User: The target is a molecular chaperone from Eubacteriales, possibly a single domain of it.

Target sequence: MEDNRAEQIEALEVLTEFNDRLVHNMEIIVKELKGERLDDTDQFLKGIVDAVNWEIQVVNGTLDTLNDGKVRVDKAGFNTAIVALSDAIAAKDDARMAVEFENVIPVFQQLGEAAKEVTK

Starting nanobody, numbered sequentially along the chain: EVQLVESGGGLVQPGGSLRLSCAASGFKLVSHNTAWYRQAPGKGRELVAGIDYRGSTNYADSVKGRFTISRDNAKNTLYLQMNSLRPEDTAVYYCAARPLLQIFDGDDVHWGQGTLVTVSS

Computed backbone of the complex, before any changes:
Amino acid sequence: MEDNRAEQIEALEVLTEFNDRLVHNMEIIVKELKGERLDDTDQFLKGIVDAVNWEIQVVNGTLDTLNDGKVRVDKAGFNTAIVALSDAIAAKDDARMAVEFENVIPVFQQLGEAAKEVTK
Amino acid sequence: EVQLVESGGGLVQPGGSLRLSCAASGFKLVSHNTAWYRQAPGKGRELVAGIDYRGSTNYADSVKGRFTISRDNAKNTLYLQMNSLRPEDTAVYYCAARPLLQIFDGDDVHWGQGTLVTVSS
Repeated sequence: MEDNRAEQIEALEVLTEFNDRLVHNMEIIVKELKGERLDDTDQFLKGIVDAVNWEIQVVNGTLDTLNDGKVRVDKAGFNTAIVALSDAIAAKDDARMAVEFENVIPVFQQLGEAAKEVTK
Repeated sequence: EVQLVESGGGLVQPGGSLRLSCAASGFKLVSHNTAWYRQAPGKGRELVAGIDYRGSTNYADSVKGRFTISRDNAKNTLYLQMNSLRPEDTAVYYCAARPLLQIFDGDDVHWGQGTLVTVSS
């Protein structure tokens, strides 16, 4: 809705506060999935999944703002990476998960940059 | 091809039981968040019961204690056991499956075509 731009900006500001932490956590879990599993790696994975879903929900509620004036979120490429990661997690395949997290990291880096750009 | 096919609906008297099945092809149900929804005529689609990829279940308050959701990995099939059926349970029942991650600007939930349950004297 055109009239809710201020609300979208507020949601994107919150996203920018947490996005770098999410990307960092993805980098950490890649190492854990490559053979450095800890007792809490599965709990850590759940937290990352929840944060990924939360960011996707924010983006879906703010696309009008994010893409105002130019395409900042190109969903086709982003969704290819998300689906591949989802499939790897569902397969419970650590090596595949690590690869697909590596592919997803730049997606979320780009989302963070897009959110920063439209909220500055 | 991804497909969900519901079966097991029909006409049943109040207090009766019915078991719905949802057969999946093209993907593994056990690794997905899956659910049964229902839609009565003129109403919105509402969640009835869900079972997530970890096996955790949730139920609408209106069906707790009467309905049980389950998943059979070997048959790649989702079930809804419905006991103590009431006229207000009359609806088209839909099975749904979603990958554990949402997608950007879209809906990747797979839906079946639905199966009609009629609870009437």

All structures and binding outcomes here are predicted rather than measured. What does L101Y do to the nanobody?

Expert: Predicted affinity decreases sharply, so the starting design remains the incumbent. L101, in CDR3, nestles among target V49, V52, I82, L85 and S86. The mutant cannot be placed reliably, which suggests that tyrosine is too bulky or polar for this mostly hydrophobic patch.

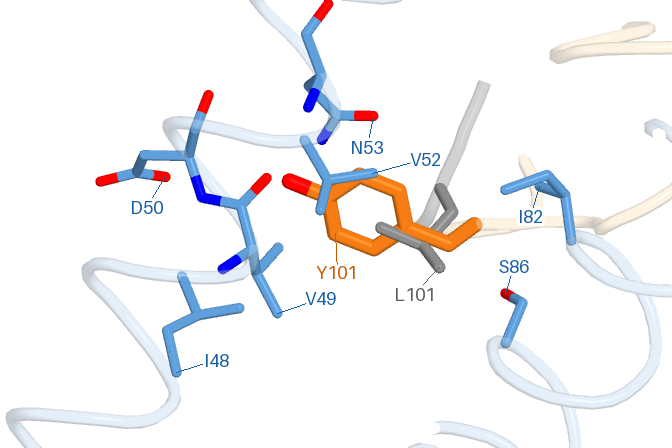
L101Y overlaid on the earlier pose, with the old side chain gray, the new one orange and target residues, including V49, V52 and I82, blue. The close-ups each come from a single predicted structure, whose polar contacts are dashed; the description keeps to bonds found in a majority of the models.

User: What about R54D in CDR2?

Expert: This mutant is expected to be a stronger binder and becomes the incumbent. R54 puts a positive charge against target K46, a likely repulsion that aspartate removes. D54 only grazes the lysine, but binder D52 gains a salt bridge to it, and binder Y53 settles against target K46 and I89.

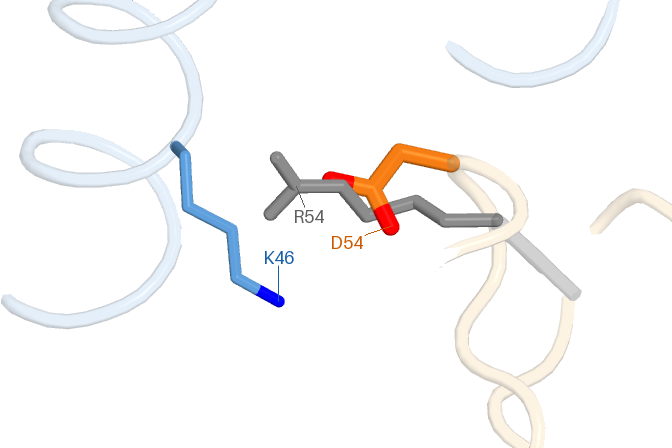
R54D beside target K46.

User: How does S31F/D54I/F104W fare?

Expert: Predicted affinity falls far below the incumbent's. Binder S31 and D54 only brush the target, whereas F104 fills a hydrophobic pocket that includes target I56, V59, F78 and L111. Tryptophan may crowd it, but no dependable complex emerges and the three effects cannot be separated.

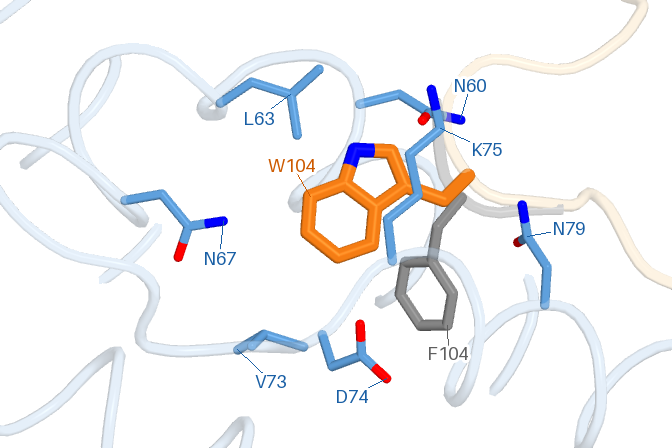
F104W with target N60, L63, K75 and N79.

User: And Y53M/Q102H/F104W?

Expert: A much weaker binder is expected. In the incumbent, Y53 lies against target K46, V49 and I89, while Q102 meets target N53 and Q57. The mutant's placement is uncertain. F104W is again a suspect, though it is not isolated.

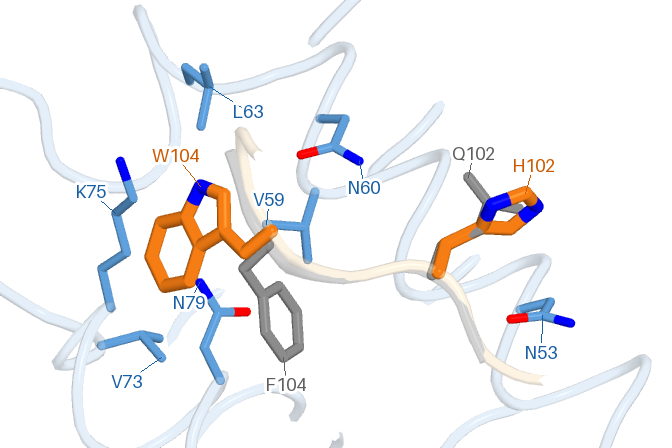
F104W and Q102H with target N53, V59, N60 and N79.

User: What happens with D54I/L100F/L101N?

Expert: Predicted affinity decreases steeply. The binder's two leucines cover a nonpolar stretch including target V49, V52, I82 and I89. Polar asparagine plausibly suits it poorly, although without a trustworthy model of the complex the cause stays open.

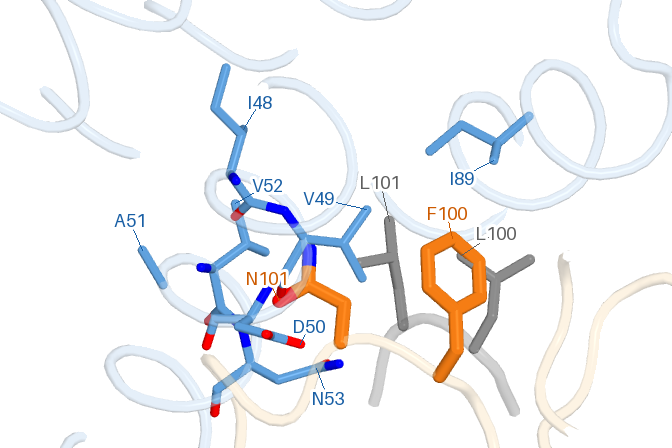
L101N and L100F overlaid on the earlier pose, near target V49, V52 and I89.

User: How about Q102S/I103G/F104A?

Expert: This mutant is expected to be a far weaker binder. It trims consecutive CDR3 side chains that touch target Q57, N79 and the pocket around F78, and no clear binding arrangement remains. Lost packing and a more flexible loop could both contribute.

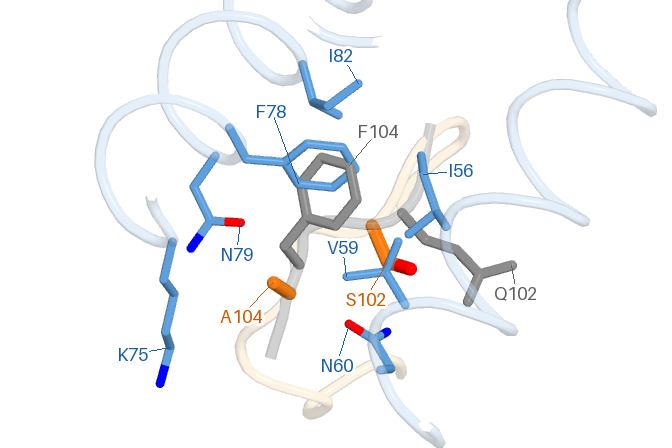
F104A and Q102S with target I56, F78 and N79.

User: What does Y53F/L100V/I103L do?

Expert: Predicted affinity increases, and this mutant, still carrying R54D, takes over as incumbent. Binder F53 and L103 keep their predecessors' contacts. V100 gives up target A90 but retains V49 and I89. Binder V100 and L101 both gain backbone hydrogen bonds to target S86, and binder Q102 reaches target I56. The loop may sit more snugly, though no single substitution can take the credit.

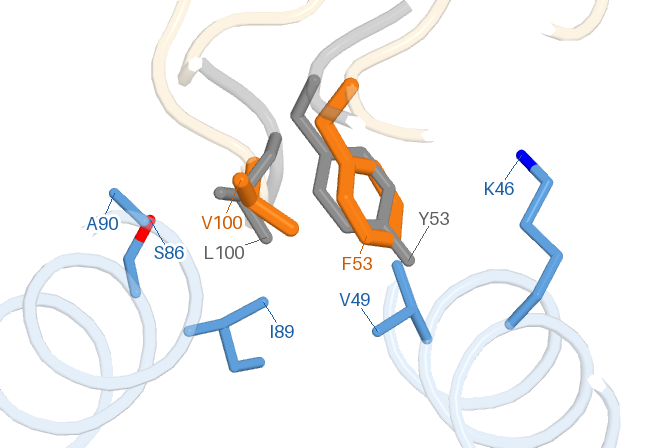
L100V and Y53F with target K46, V49, S86 and I89.

User: And D52Q?

Expert: It is expected to be a weaker binder. The salt bridge from binder D52 to target K46 becomes a neutral hydrogen bond. That attraction apparently matters more than relieving the repulsion from nearby target D50.

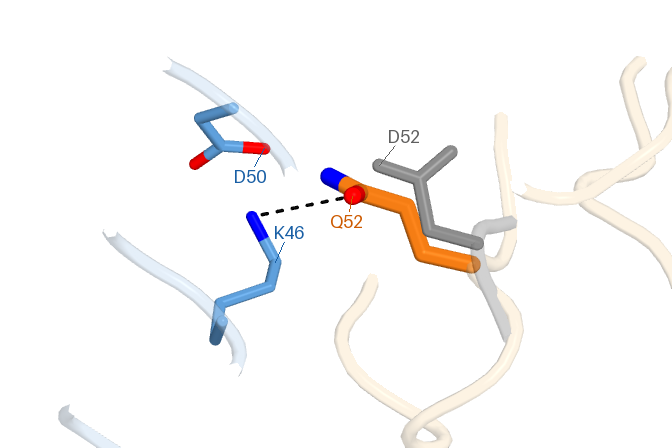
D52Q with target K46 and D50.

User: What is the effect of L101H?

Expert: There is a large decrease in predicted affinity. Leucine's seat between target V49, V52 and I82 gives way to no reliably placed complex. As with tyrosine, a ring bearing polar atoms seems ill suited to this patch.

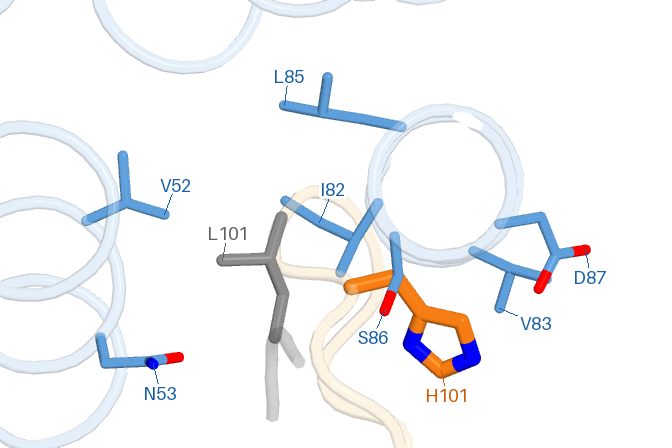
L101H overlaid on the earlier pose, near target V52, I82, L85 and S86.

User: How does F53S/D54G/S56G compare?

Expert: Predicted affinity decreases. Binder F53's packing against target K46, V49 and I89 disappears, as does binder D52's salt bridge. The new G54 makes a backbone hydrogen bond to target K92, but S53 and G56 find no lasting partner, so CDR2 appears to lose more than it gains.

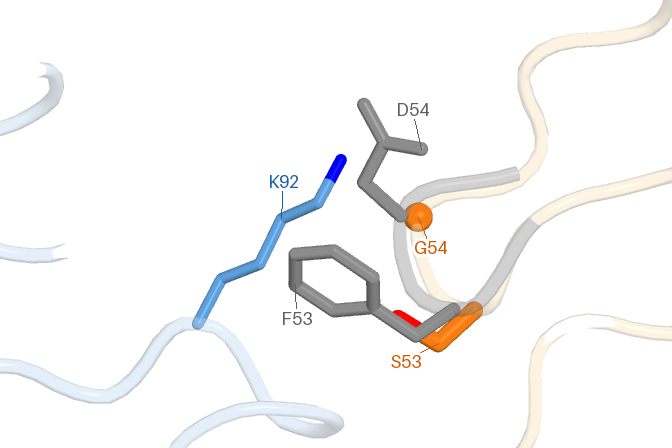
F53S and D54G with target K92, the earlier binder overlaid on the mutant's pose.

User: What about L103I?

Expert: Restoring isoleucine is expected to give a stronger binder, making this the incumbent. Either residue touches target N79 and forms a backbone hydrogen bond to target N60, so the contacts do not explain the difference.

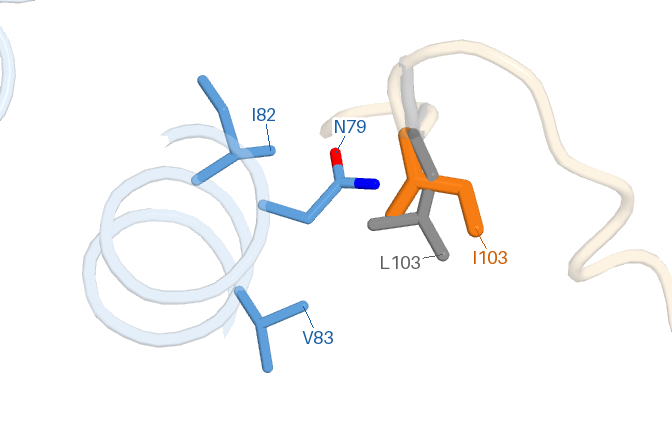
L103I with target N79, I82 and V83.

User: And F53T?

Expert: Predicted affinity drops sharply. Phenylalanine spans target K46, V49 and I89, while threonine meets only A90. Binder D52 also loses its salt bridge, and binder S31 its contact with target A90. The ring probably helps hold CDR2 in position.

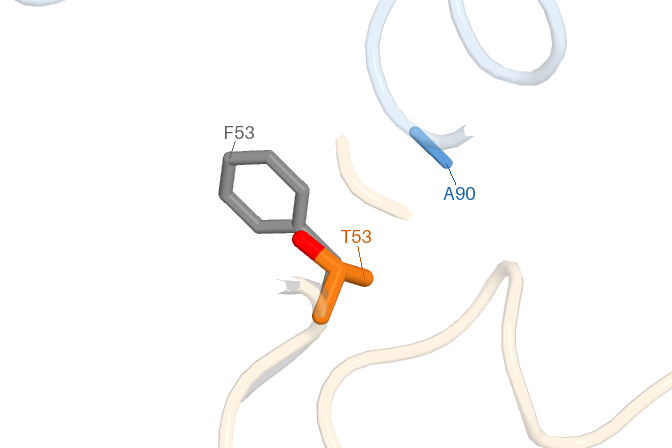
F53T with target A90, the earlier binder overlaid on the mutant's pose.

User: What does F104A do alone?

Expert: Predicted affinity is essentially unchanged, and the incumbent keeps F104. Alanine retains contact with target F78 and the backbone hydrogen bond to N79, but leaves most of the pocket. Binder Q102 also loses target Q57, and binder I103 its hydrogen bond to target N60. Why these losses cost so little is unclear from the contacts.

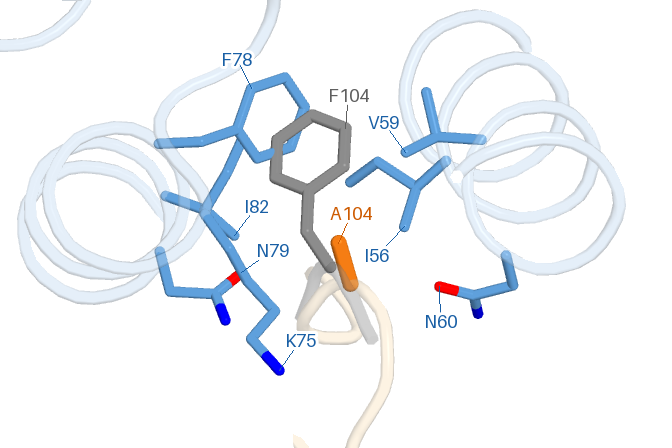
F104A with target I56, V59, F78 and N79.

User: How does S31G/L101V/F104Y turn out?

Expert: It is expected to be a much weaker binder. Glycine removes the side chain touching target A90, valine shortens the reach toward target V52 and L85, and tyrosine adds a hydroxyl at the hydrophobic pocket. Any could matter, and the mutant has no convincing placement to distinguish them.

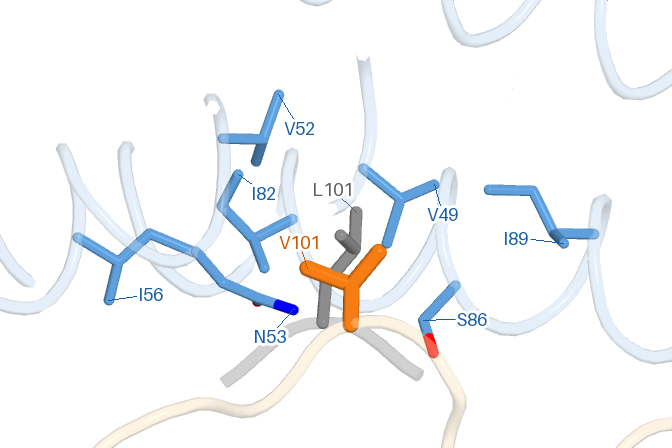
L101V with target V49, V52, I82 and S86.

User: And Q102S/I103G/F104A on the present incumbent?

Expert: Predicted affinity decreases. Binder S102 keeps a backbone hydrogen bond to target N53 but loses I56 and Q57, and binder G103 hardly reaches the surface. Binder D105 loses its hydrogen bond to target N60 and its packing against L63 and K75. Since F104A alone is about neutral, the cost probably comes from the other substitutions or their combination with it.

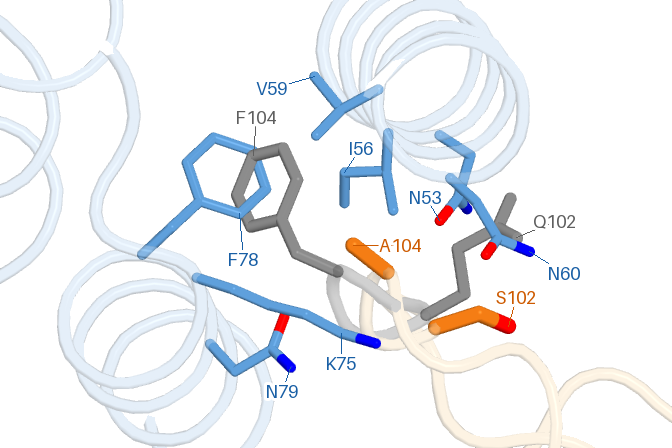
F104A and Q102S with target N53, I56, N60 and F78.

User: Which design ranks highest overall?

Expert: The one carrying Y53F/R54D/L100V, which is expected to be a far stronger binder than the start.

Its sequence: EVQLVESGGGLVQPGGSLRLSCAASGFKLVSHNTAWYRQAPGKGRELVAGIDFDGSTNYADSVKGRFTISRDNAKNTLYLQMNSLRPEDTAVYYCAARPVLQIFDGDDVHWGQGTLVTVSS

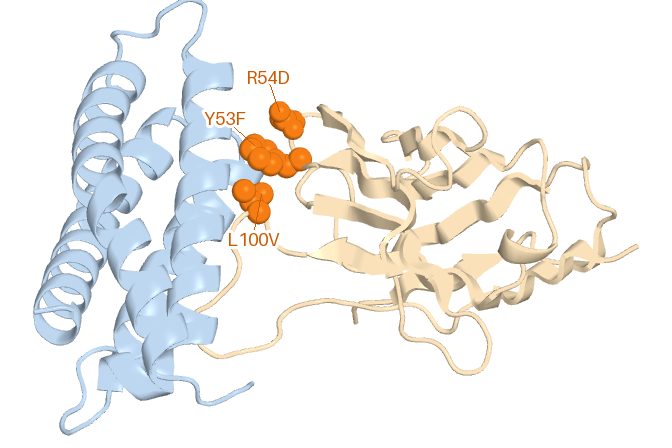
The whole complex, with the target pale blue, the binder pale orange and the Y53F/R54D/L100V side chains as orange spheres.

User: What does this target want from a binder?

Expert: The predictions favor a largely hydrophobic CDR3 lying against the target's helices, with backbone hydrogen bonds to target N53, N60, N79 and S86. In the binder, they prefer leucine at 101 and isoleucine over leucine at 103, while valine at 100 is supported only in combination. Binder Q102 meets target I56 and Q57, and binder D105 pairs with target K75, though neither is varied alone. Binder F104 fills a pocket, yet alanine does about as well.

In CDR2, they favor an aromatic ring at 53 against target V49 and I89, with aspartates at 52 and 54 near target K46. They disfavor a positive charge at binder position 54, neutralizing 52, small polar residues at 53, polar rings at 101, and trimming 102 to 104 together.